The target is the divalent-cation tolerance protein CutA from Roseobacteraceae.

Target sequence: MTQPPPMGAVGAAKTRGVSARHNLPVDLNTGVTDHPVMHIIDIWVNCPSIDTADAITDALLDQQLIACANRYAPIQSAYVWDGGIQREQEHPLLLKTRADLAQQVEDAVRALHPYDVPPIIRIEATANADYLAWVHAVTRSM

Starting nanobody, numbered sequentially along the chain: DVQLQESGGGLVQAGGSLRLSCAASGSISSLDVIGWWRQAPGKEREFVARITKSGSILLADSVKGRFTISIDSAENTLALQMNRLKPEDTAVYYCFAKLSGLYWGQGTQVTVSS

The predicted pose of the binder on its target:
Amino acid sequence: MTQPPPMGAVGAAKTRGVSARHNLPVDLNTGVTDHPVMHIIDIWVNCPSIDTADAITDALLDQQLIACANRYAPIQSAYVWDGGIQREQEHPLLLKTRADLAQQVEDAVRALHPYDVPPIIRIEATANADYLAWVHAVTRSM
Amino acid sequence: DVQLQESGGGLVQAGGSLRLSCAASGSISSLDVIGWWRQAPGKEREFVARITKSGSILLADSVKGRFTISIDSAENTLALQMNRLKPEDTAVYYCFAKLSGLYWGQGTQVTVSS
Repeated sequence: MTQPPPMGAVGAAKTRGVSARHNLPVDLNTGVTDHPVMHIIDIWVNCPSIDTADAITDALLDQQLIACANRYAPIQSAYVWDGGIQREQEHPLLLKTRADLAQQVEDAVRALHPYDVPPIIRIEATANADYLAWVHAVTRSM
Repeated sequence: DVQLQESGGGLVQAGGSLRLSCAASGSISSLDVIGWWRQAPGKEREFVARITKSGSILLADSVKGRFTISIDSAENTLALQMNRLKPEDTAVYYCFAKLSGLYWGQGTQVTVSS
């Protein structure tokens, strides 16, 4: 038997990241004003090969941990490792997901990435409302 | 293609130990990554531990200090030694490997009773 059990069902997720905001009274000595709504998170991962980037993409989409992945053209990277400057070709991978899934994405990337110390960079972003709604609809519930 | 077969699952009391094995059809030393994921009832699959080709080990925070992952090159098997087991460790444990793609075993059930 070679098939794994289902990782999860694809279904419509209700978009509910936006809480009611609490506005303070109008005065010039305000304390806590807003409670942030959830943001989209861009997660950048440099991969040593197309195979690694595709494996990460497939696993994370299958687990509904990301809404999409963009694999960019190869780049030339320069970095310090083992006391010297290294120069290698790498394959950048951009992963788009909800902020509350960012840690689970990082954990899954670390599990699959062959580097000892993979680069996993989070960038907070906002997006048009219909795109954000779609991101919430295609990613797993918390 | 890499074929993976888990063994060693079973029922164990909380605080006990269990050792899982994973046999691979090809040389384990040629794989980019080999390791373990688990899936508890009603939950999503989660990472447990893995070894890279260079021998770098990563363990999930929830199992650090309790689980040990190792490769037996002579037997061409991956092992997961699970100590101080908790009811929360109850899951189906899957061996996985990364080469050109991802490969999964069929899973072995581990049940930790209180």

All structures and effects on binding described here were computed, not measured.

The first design, K98Y/S100D, was predicted to bind more weakly than the starting sequence. In the binder's CDR3, Lys98 had hydrogen-bonded to target Thr52 and rested against Ala55, while Ser100 grazed target Asp51. The variant could not be placed reliably. An aspartate beside Asp51 may have been repelled, but the bulky tyrosine could also have been responsible.

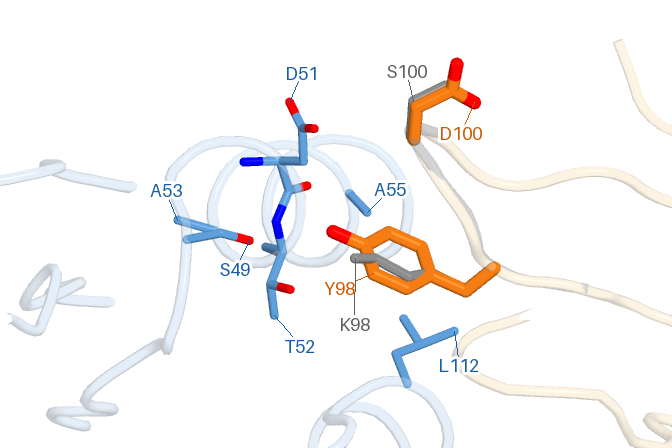
K98Y/S100D overlaid on the earlier pose near target Asp51, Thr52 and Ala55, with old side chains gray, new ones orange and target residues blue. Throughout, dashed lines are the polar contacts of just the one model drawn; some don't hold up in repeat predictions, and the text doesn't count them.

D32Y, in CDR1, was predicted to be deleterious. The binder's Asp32 had made only glancing contact with target Pro114. Aromatic rings often stack well on proline, but no dependable binding mode emerged, and the contacts did not explain the loss.

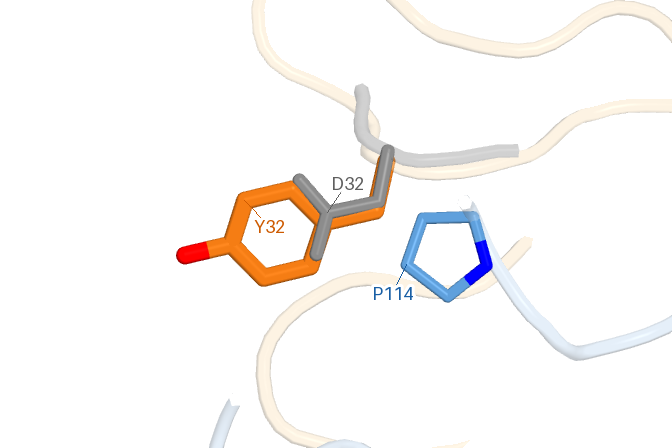
D32Y beside target Pro114.

For D32G/S56G/K98R, the predicted effect was negative. The edits removed the CDR2 Ser56 hydroxyl that hydrogen-bonded to target Asp116, and enlarged the residue facing target Thr52. The pose became uncertain, perhaps because the glycines also loosened their loops.

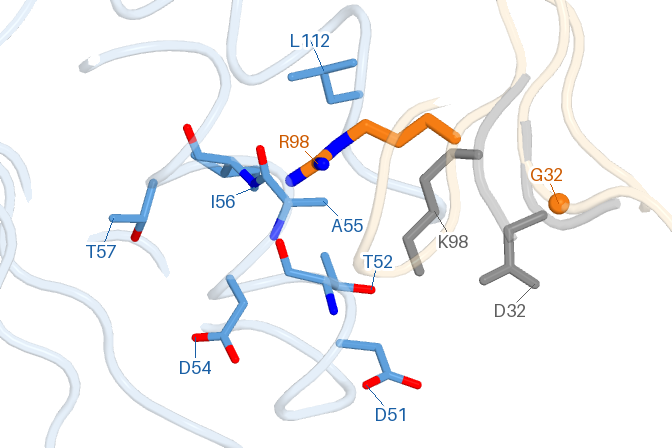
K98R and D32G overlaid on the earlier pose, with target Asp51, Thr52 and Ala55.

L58F/F96Y was also predicted to weaken binding. The binder's Leu58 had lain against target Arg110, and its Phe96 against Leu112. With no trustworthy pose, crowding by the new ring could not be distinguished from the cost of a hydroxyl near leucine.

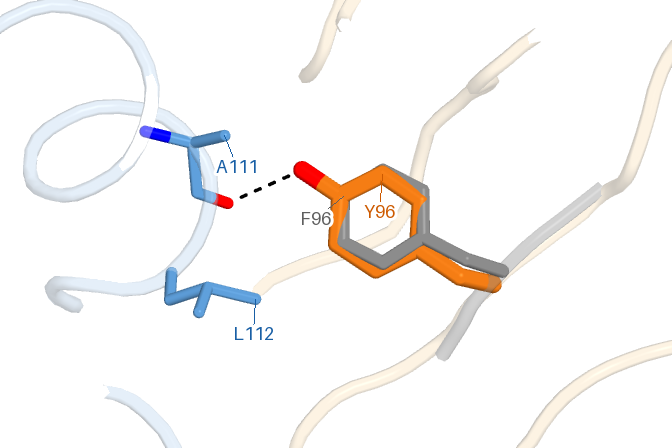
F96Y with target Ala111 and Leu112.

K98L was predicted to be beneficial and became the parent sequence. Leucine still touched target Thr52, but gave up the lysine's hydrogen bond and its contact with Ala55; binder Leu102 lost Ala55 too. A gain despite these losses suggests that a compact nonpolar residue suited the site better than a charge, which is costly to strip of water.

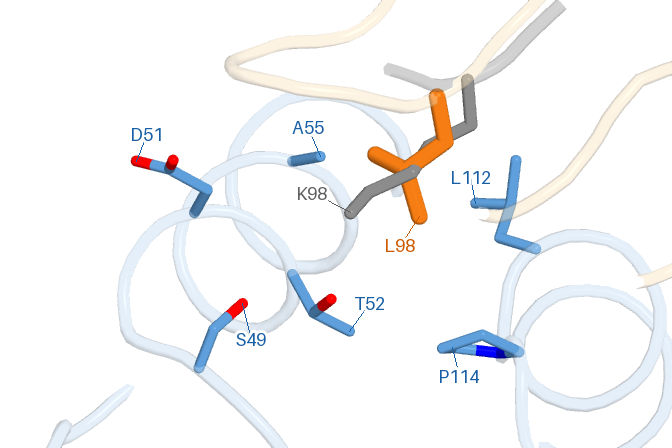
K98L among target Thr52, Ala55, Leu112 and Pro114.

S56T/F96Q was predicted to bind more weakly than this new parent sequence. Binder Thr56 formed a hydrogen bond to target Asp116, which Ser56 by then merely touched. Gln96, however, only brushed target Ala111 and Leu112, where phenylalanine had sat firmly against Leu112. The lost hydrophobic contact plausibly outweighed the added bond.

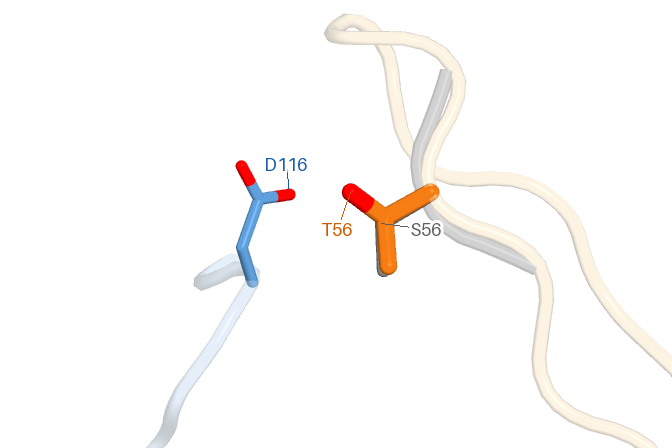
S56T at target Asp116, with the old binder overlaid on the new pose.

The predicted effect of S56Y/F96R was likewise negative. Binder Tyr56 reached target Val117 as well as Asp116, and Arg96 hydrogen-bonded to the target's Ala111 backbone while retaining Leu112. Meanwhile, binder Thr52 lost target Pro114. That loss, or a charge placed in nonpolar surroundings, may have cost more than the new contacts returned.

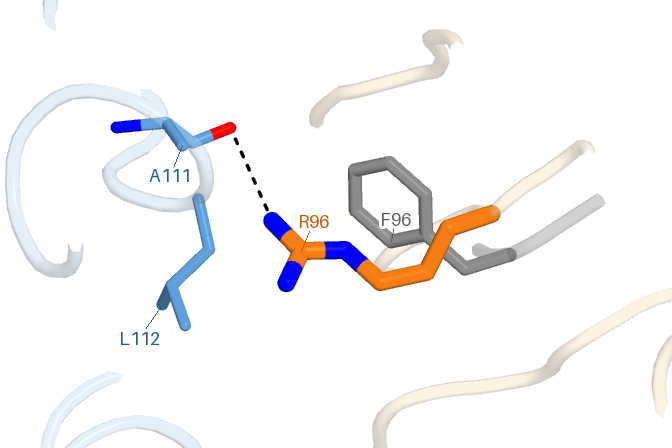
F96R next to target Ala111 and Leu112.

L58E/L99Q was predicted to be strongly deleterious. Binder Leu58 had leaned on target Arg110, whereas Leu99 scarcely reached Asp51. Glutamate might seem a natural partner for arginine, but no reliable complex was obtained. Leucine may have been using the hydrocarbon part of the arginine side chain, although the glutamine edit could have contributed.

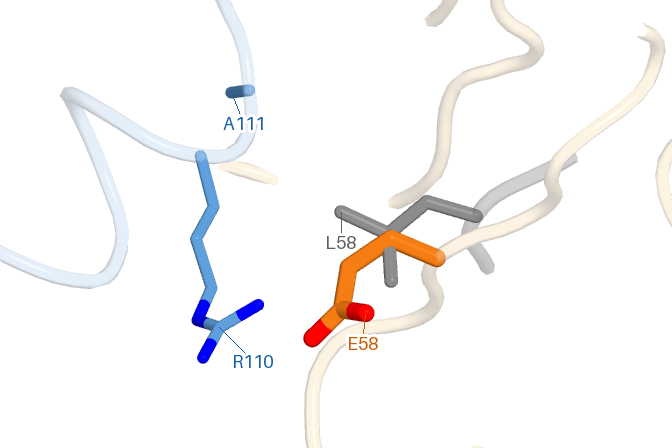
L58E near target Arg110 and Ala111.

S56N/S100K/L102F was predicted to bind more tightly, and all three edits were carried forward. In CDR3, Leu102 had been touching target Leu112; Phe102 spread across Ala55, Ile56, Ala59 and Leu112, a nonpolar helical surface well suited to a broad ring. Binder Lys100 made firmer contact with target Asp51 than serine had, bringing opposite charges together, and Asn56 stayed against Asp116. Elsewhere in the binder, Trp37 gained target Leu112 as Phe96 lost it, and Thr52 lost Pro114. The ring offered an appealing explanation, but no edit was tested alone.

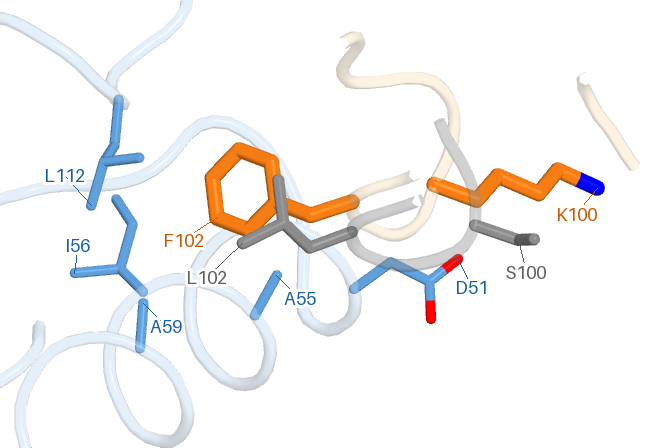
L102F and S100K with target Asp51, Ala55, Ile56, Ala59 and Leu112.

L58F/F96L/F102V had a large negative predicted effect and left the pose unresolved. Binder Phe96 was by now marginal to the interface, but Phe102 covered the target's nonpolar patch, which valine was probably too short to span. Replacing Leu58 beside target Arg110 may have added to the damage.

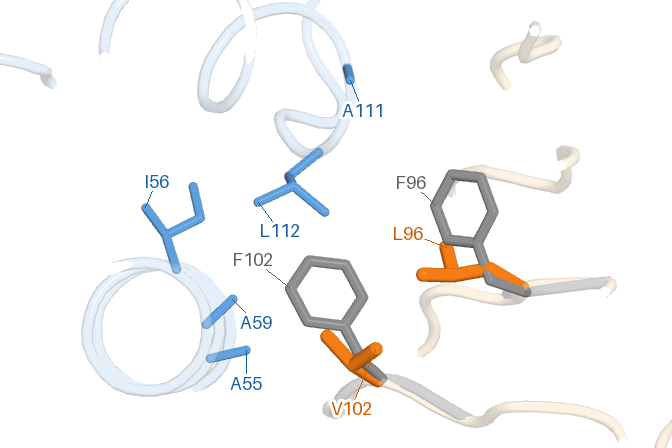
F102V and F96L overlaid on the earlier pose, with target Ala55, Ile56, Ala59 and Leu112.

T52N/G101R was predicted to bind much more tightly and became the parent sequence. In CDR2, the binder's Thr52 had hydrogen-bonded to target Asp116. Asn52 kept that bond and added one to the target's Pro114 backbone, as its longer amide side chain could reach both. Binder Arg101, like the glycine before it, only skimmed target Ala55. The contacts pointed to asparagine as the likelier source of the gain, without excluding a role for arginine.

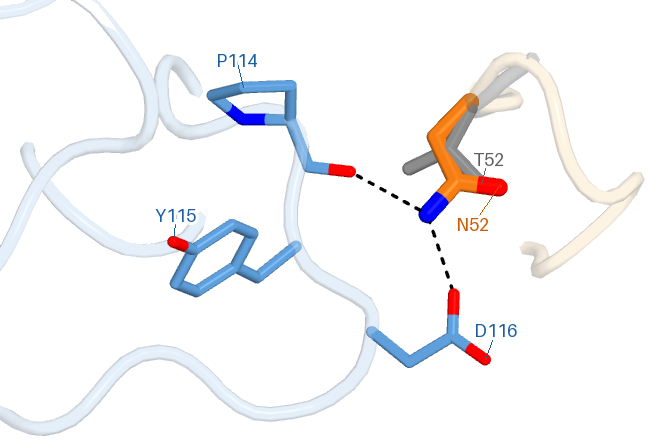
T52N with target Pro114, Tyr115 and Asp116, the old binder overlaid on the new pose.

S54G was predicted to be neutral and was not kept. Binder Ser54 had hydrogen-bonded to target Asp116, while glycine made no lasting contact. The bond appeared dispensable, perhaps because Asn52 already engaged the same carboxylate.

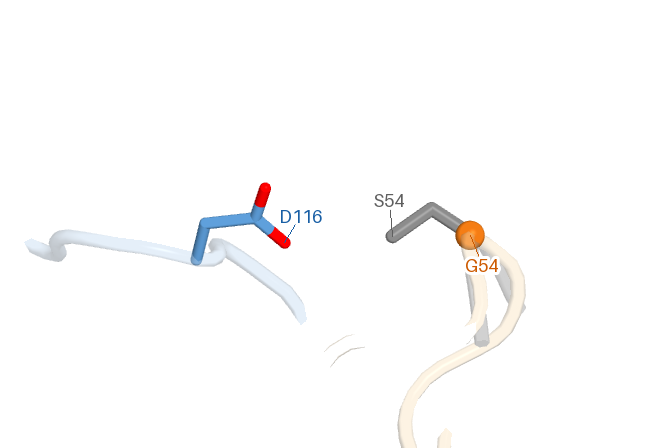
S54G beside target Asp116.

N52R/N56S/F102L was predicted to be highly deleterious, and its placement was unreliable. It restored two starting residues, giving up the binder's Phe102 ring, and replaced the asparagine that bridged target Pro114 and Asp116. Arginine can pair with aspartate, but may have been too long for this spot.

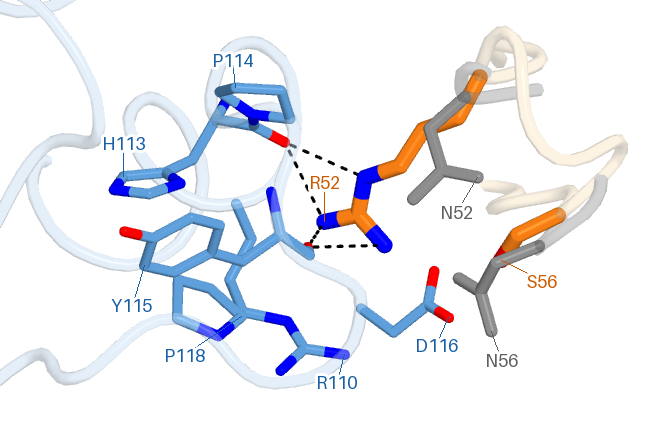
N52R and N56S near target Pro114, Tyr115 and Asp116.

The predicted effect of L58M was negative. Binder Met58 lay against target Arg110 just as leucine had, so the contacts did not account for the difference. The branched, less flexible leucine may simply have fitted better.

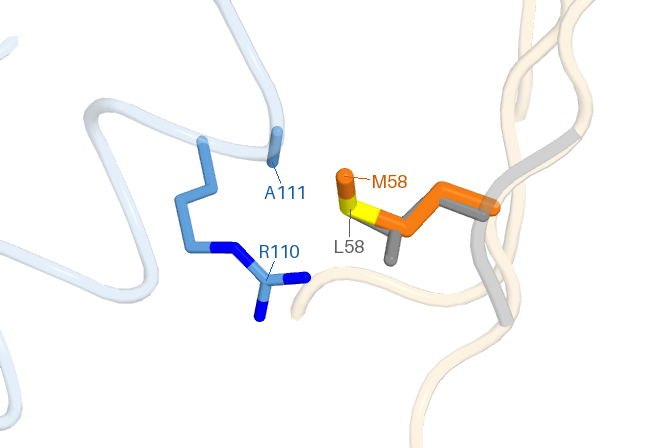
L58M with target Arg110 and Ala111.

N52Y/S54T/F102S was predicted to bind far more weakly, with no clear pose. The binder lost the amide that bonded to target Pro114 and Asp116, and a small polar serine replaced the ring on the hydrophobic patch. Either seemed a likelier cause than the conservative edit at position 54.

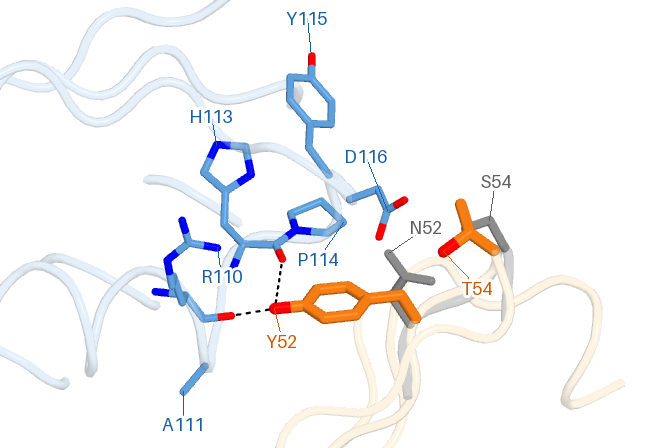
N52Y and S54T near target Pro114, Tyr115 and Asp116.

For S54P/L98N/F102L, the predicted effect was again strongly negative, and the complex was poorly defined. Binder Leu98, which now rested on target Pro114, became polar, and position 102 lost its ring. Since Ser54 had been dispensable, any harm from proline more likely came from constraining the loop than from the missing bond to target Asp116.

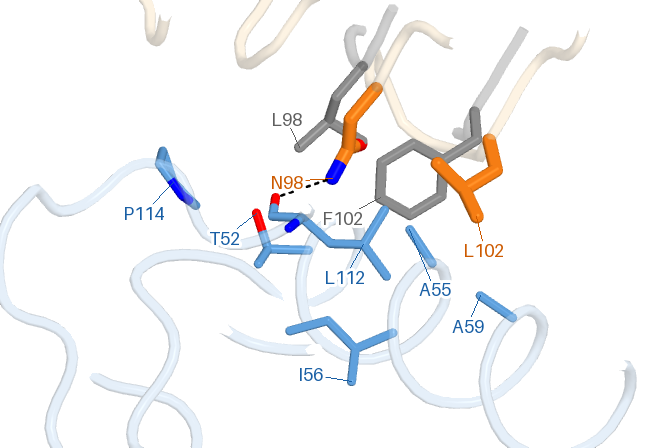
F102L and L98N with target Ala55, Ile56, Ala59, Leu112 and Pro114.

N52Y/L58E/R101I was predicted to be severely deleterious. Binder Arg101 had made little contact, but Asn52 had held the target's Pro114 backbone and Asp116, and Leu58 had adjoined Arg110. No credible pose remained, so disruption of these CDR2 contacts was only the probable cause.

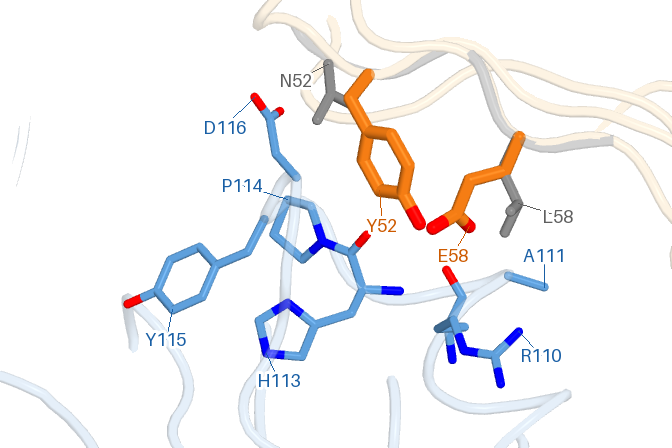
N52Y and L58E overlaid on the earlier pose, with target Arg110, Pro114 and Asp116.

The best design overall carried T52N/S56N/K98L/S100K/G101R/L102F. It had a confidently modelled interface and was predicted to bind much more tightly than the starting nanobody.

Final sequence: DVQLQESGGGLVQAGGSLRLSCAASGSISSLDVIGWWRQAPGKEREFVARINKSGNILLADSVKGRFTISIDSAENTLALQMNRLKPEDTAVYYCFALLKRFYWGQGTQVTVSS

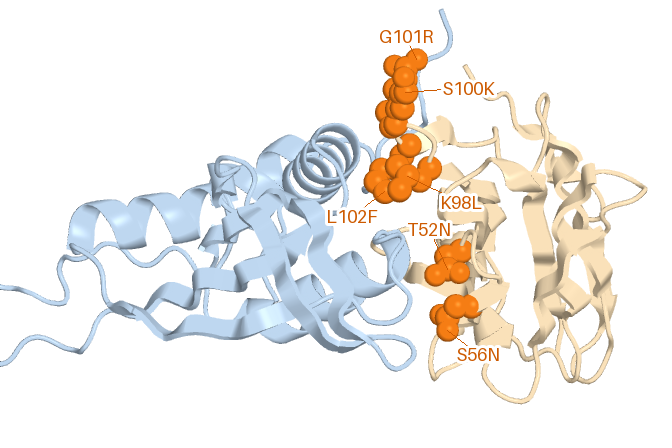
The final complex, with the target pale blue, the binder pale orange and side chains differing from the start as orange spheres.

Taken together, the predictions favored a binder that combined hydrophobic cover of the target's helices with short polar side chains at its Pro114 to Asp116 loop. That meant phenylalanine at binder position 102 over target Ala55, Ile56, Ala59 and Leu112, and asparagine at 52 bonding to the Pro114 backbone and Asp116, although both arrived alongside other edits. Single edits supported leucine at 98, finally against target Pro114, and at 58, against Arg110. Binder Lys100 beside target Asp51 and Asn56 beside Asp116 were compatible with this arrangement, while Ser54 was optional. The unedited framework also took part, with Trp37 and Phe47 on target Ala111, Glu44 in a salt bridge to Arg140, and Trp104 on Pro5 and Met7.

The predictions disfavored tyrosine at binder position 32 and methionine at 58. With less certainty, because the edits came in groups, they also argued against smaller residues at 102, bulky ones at 52, glutamate or phenylalanine at 58, and polar or charged replacements for Phe96.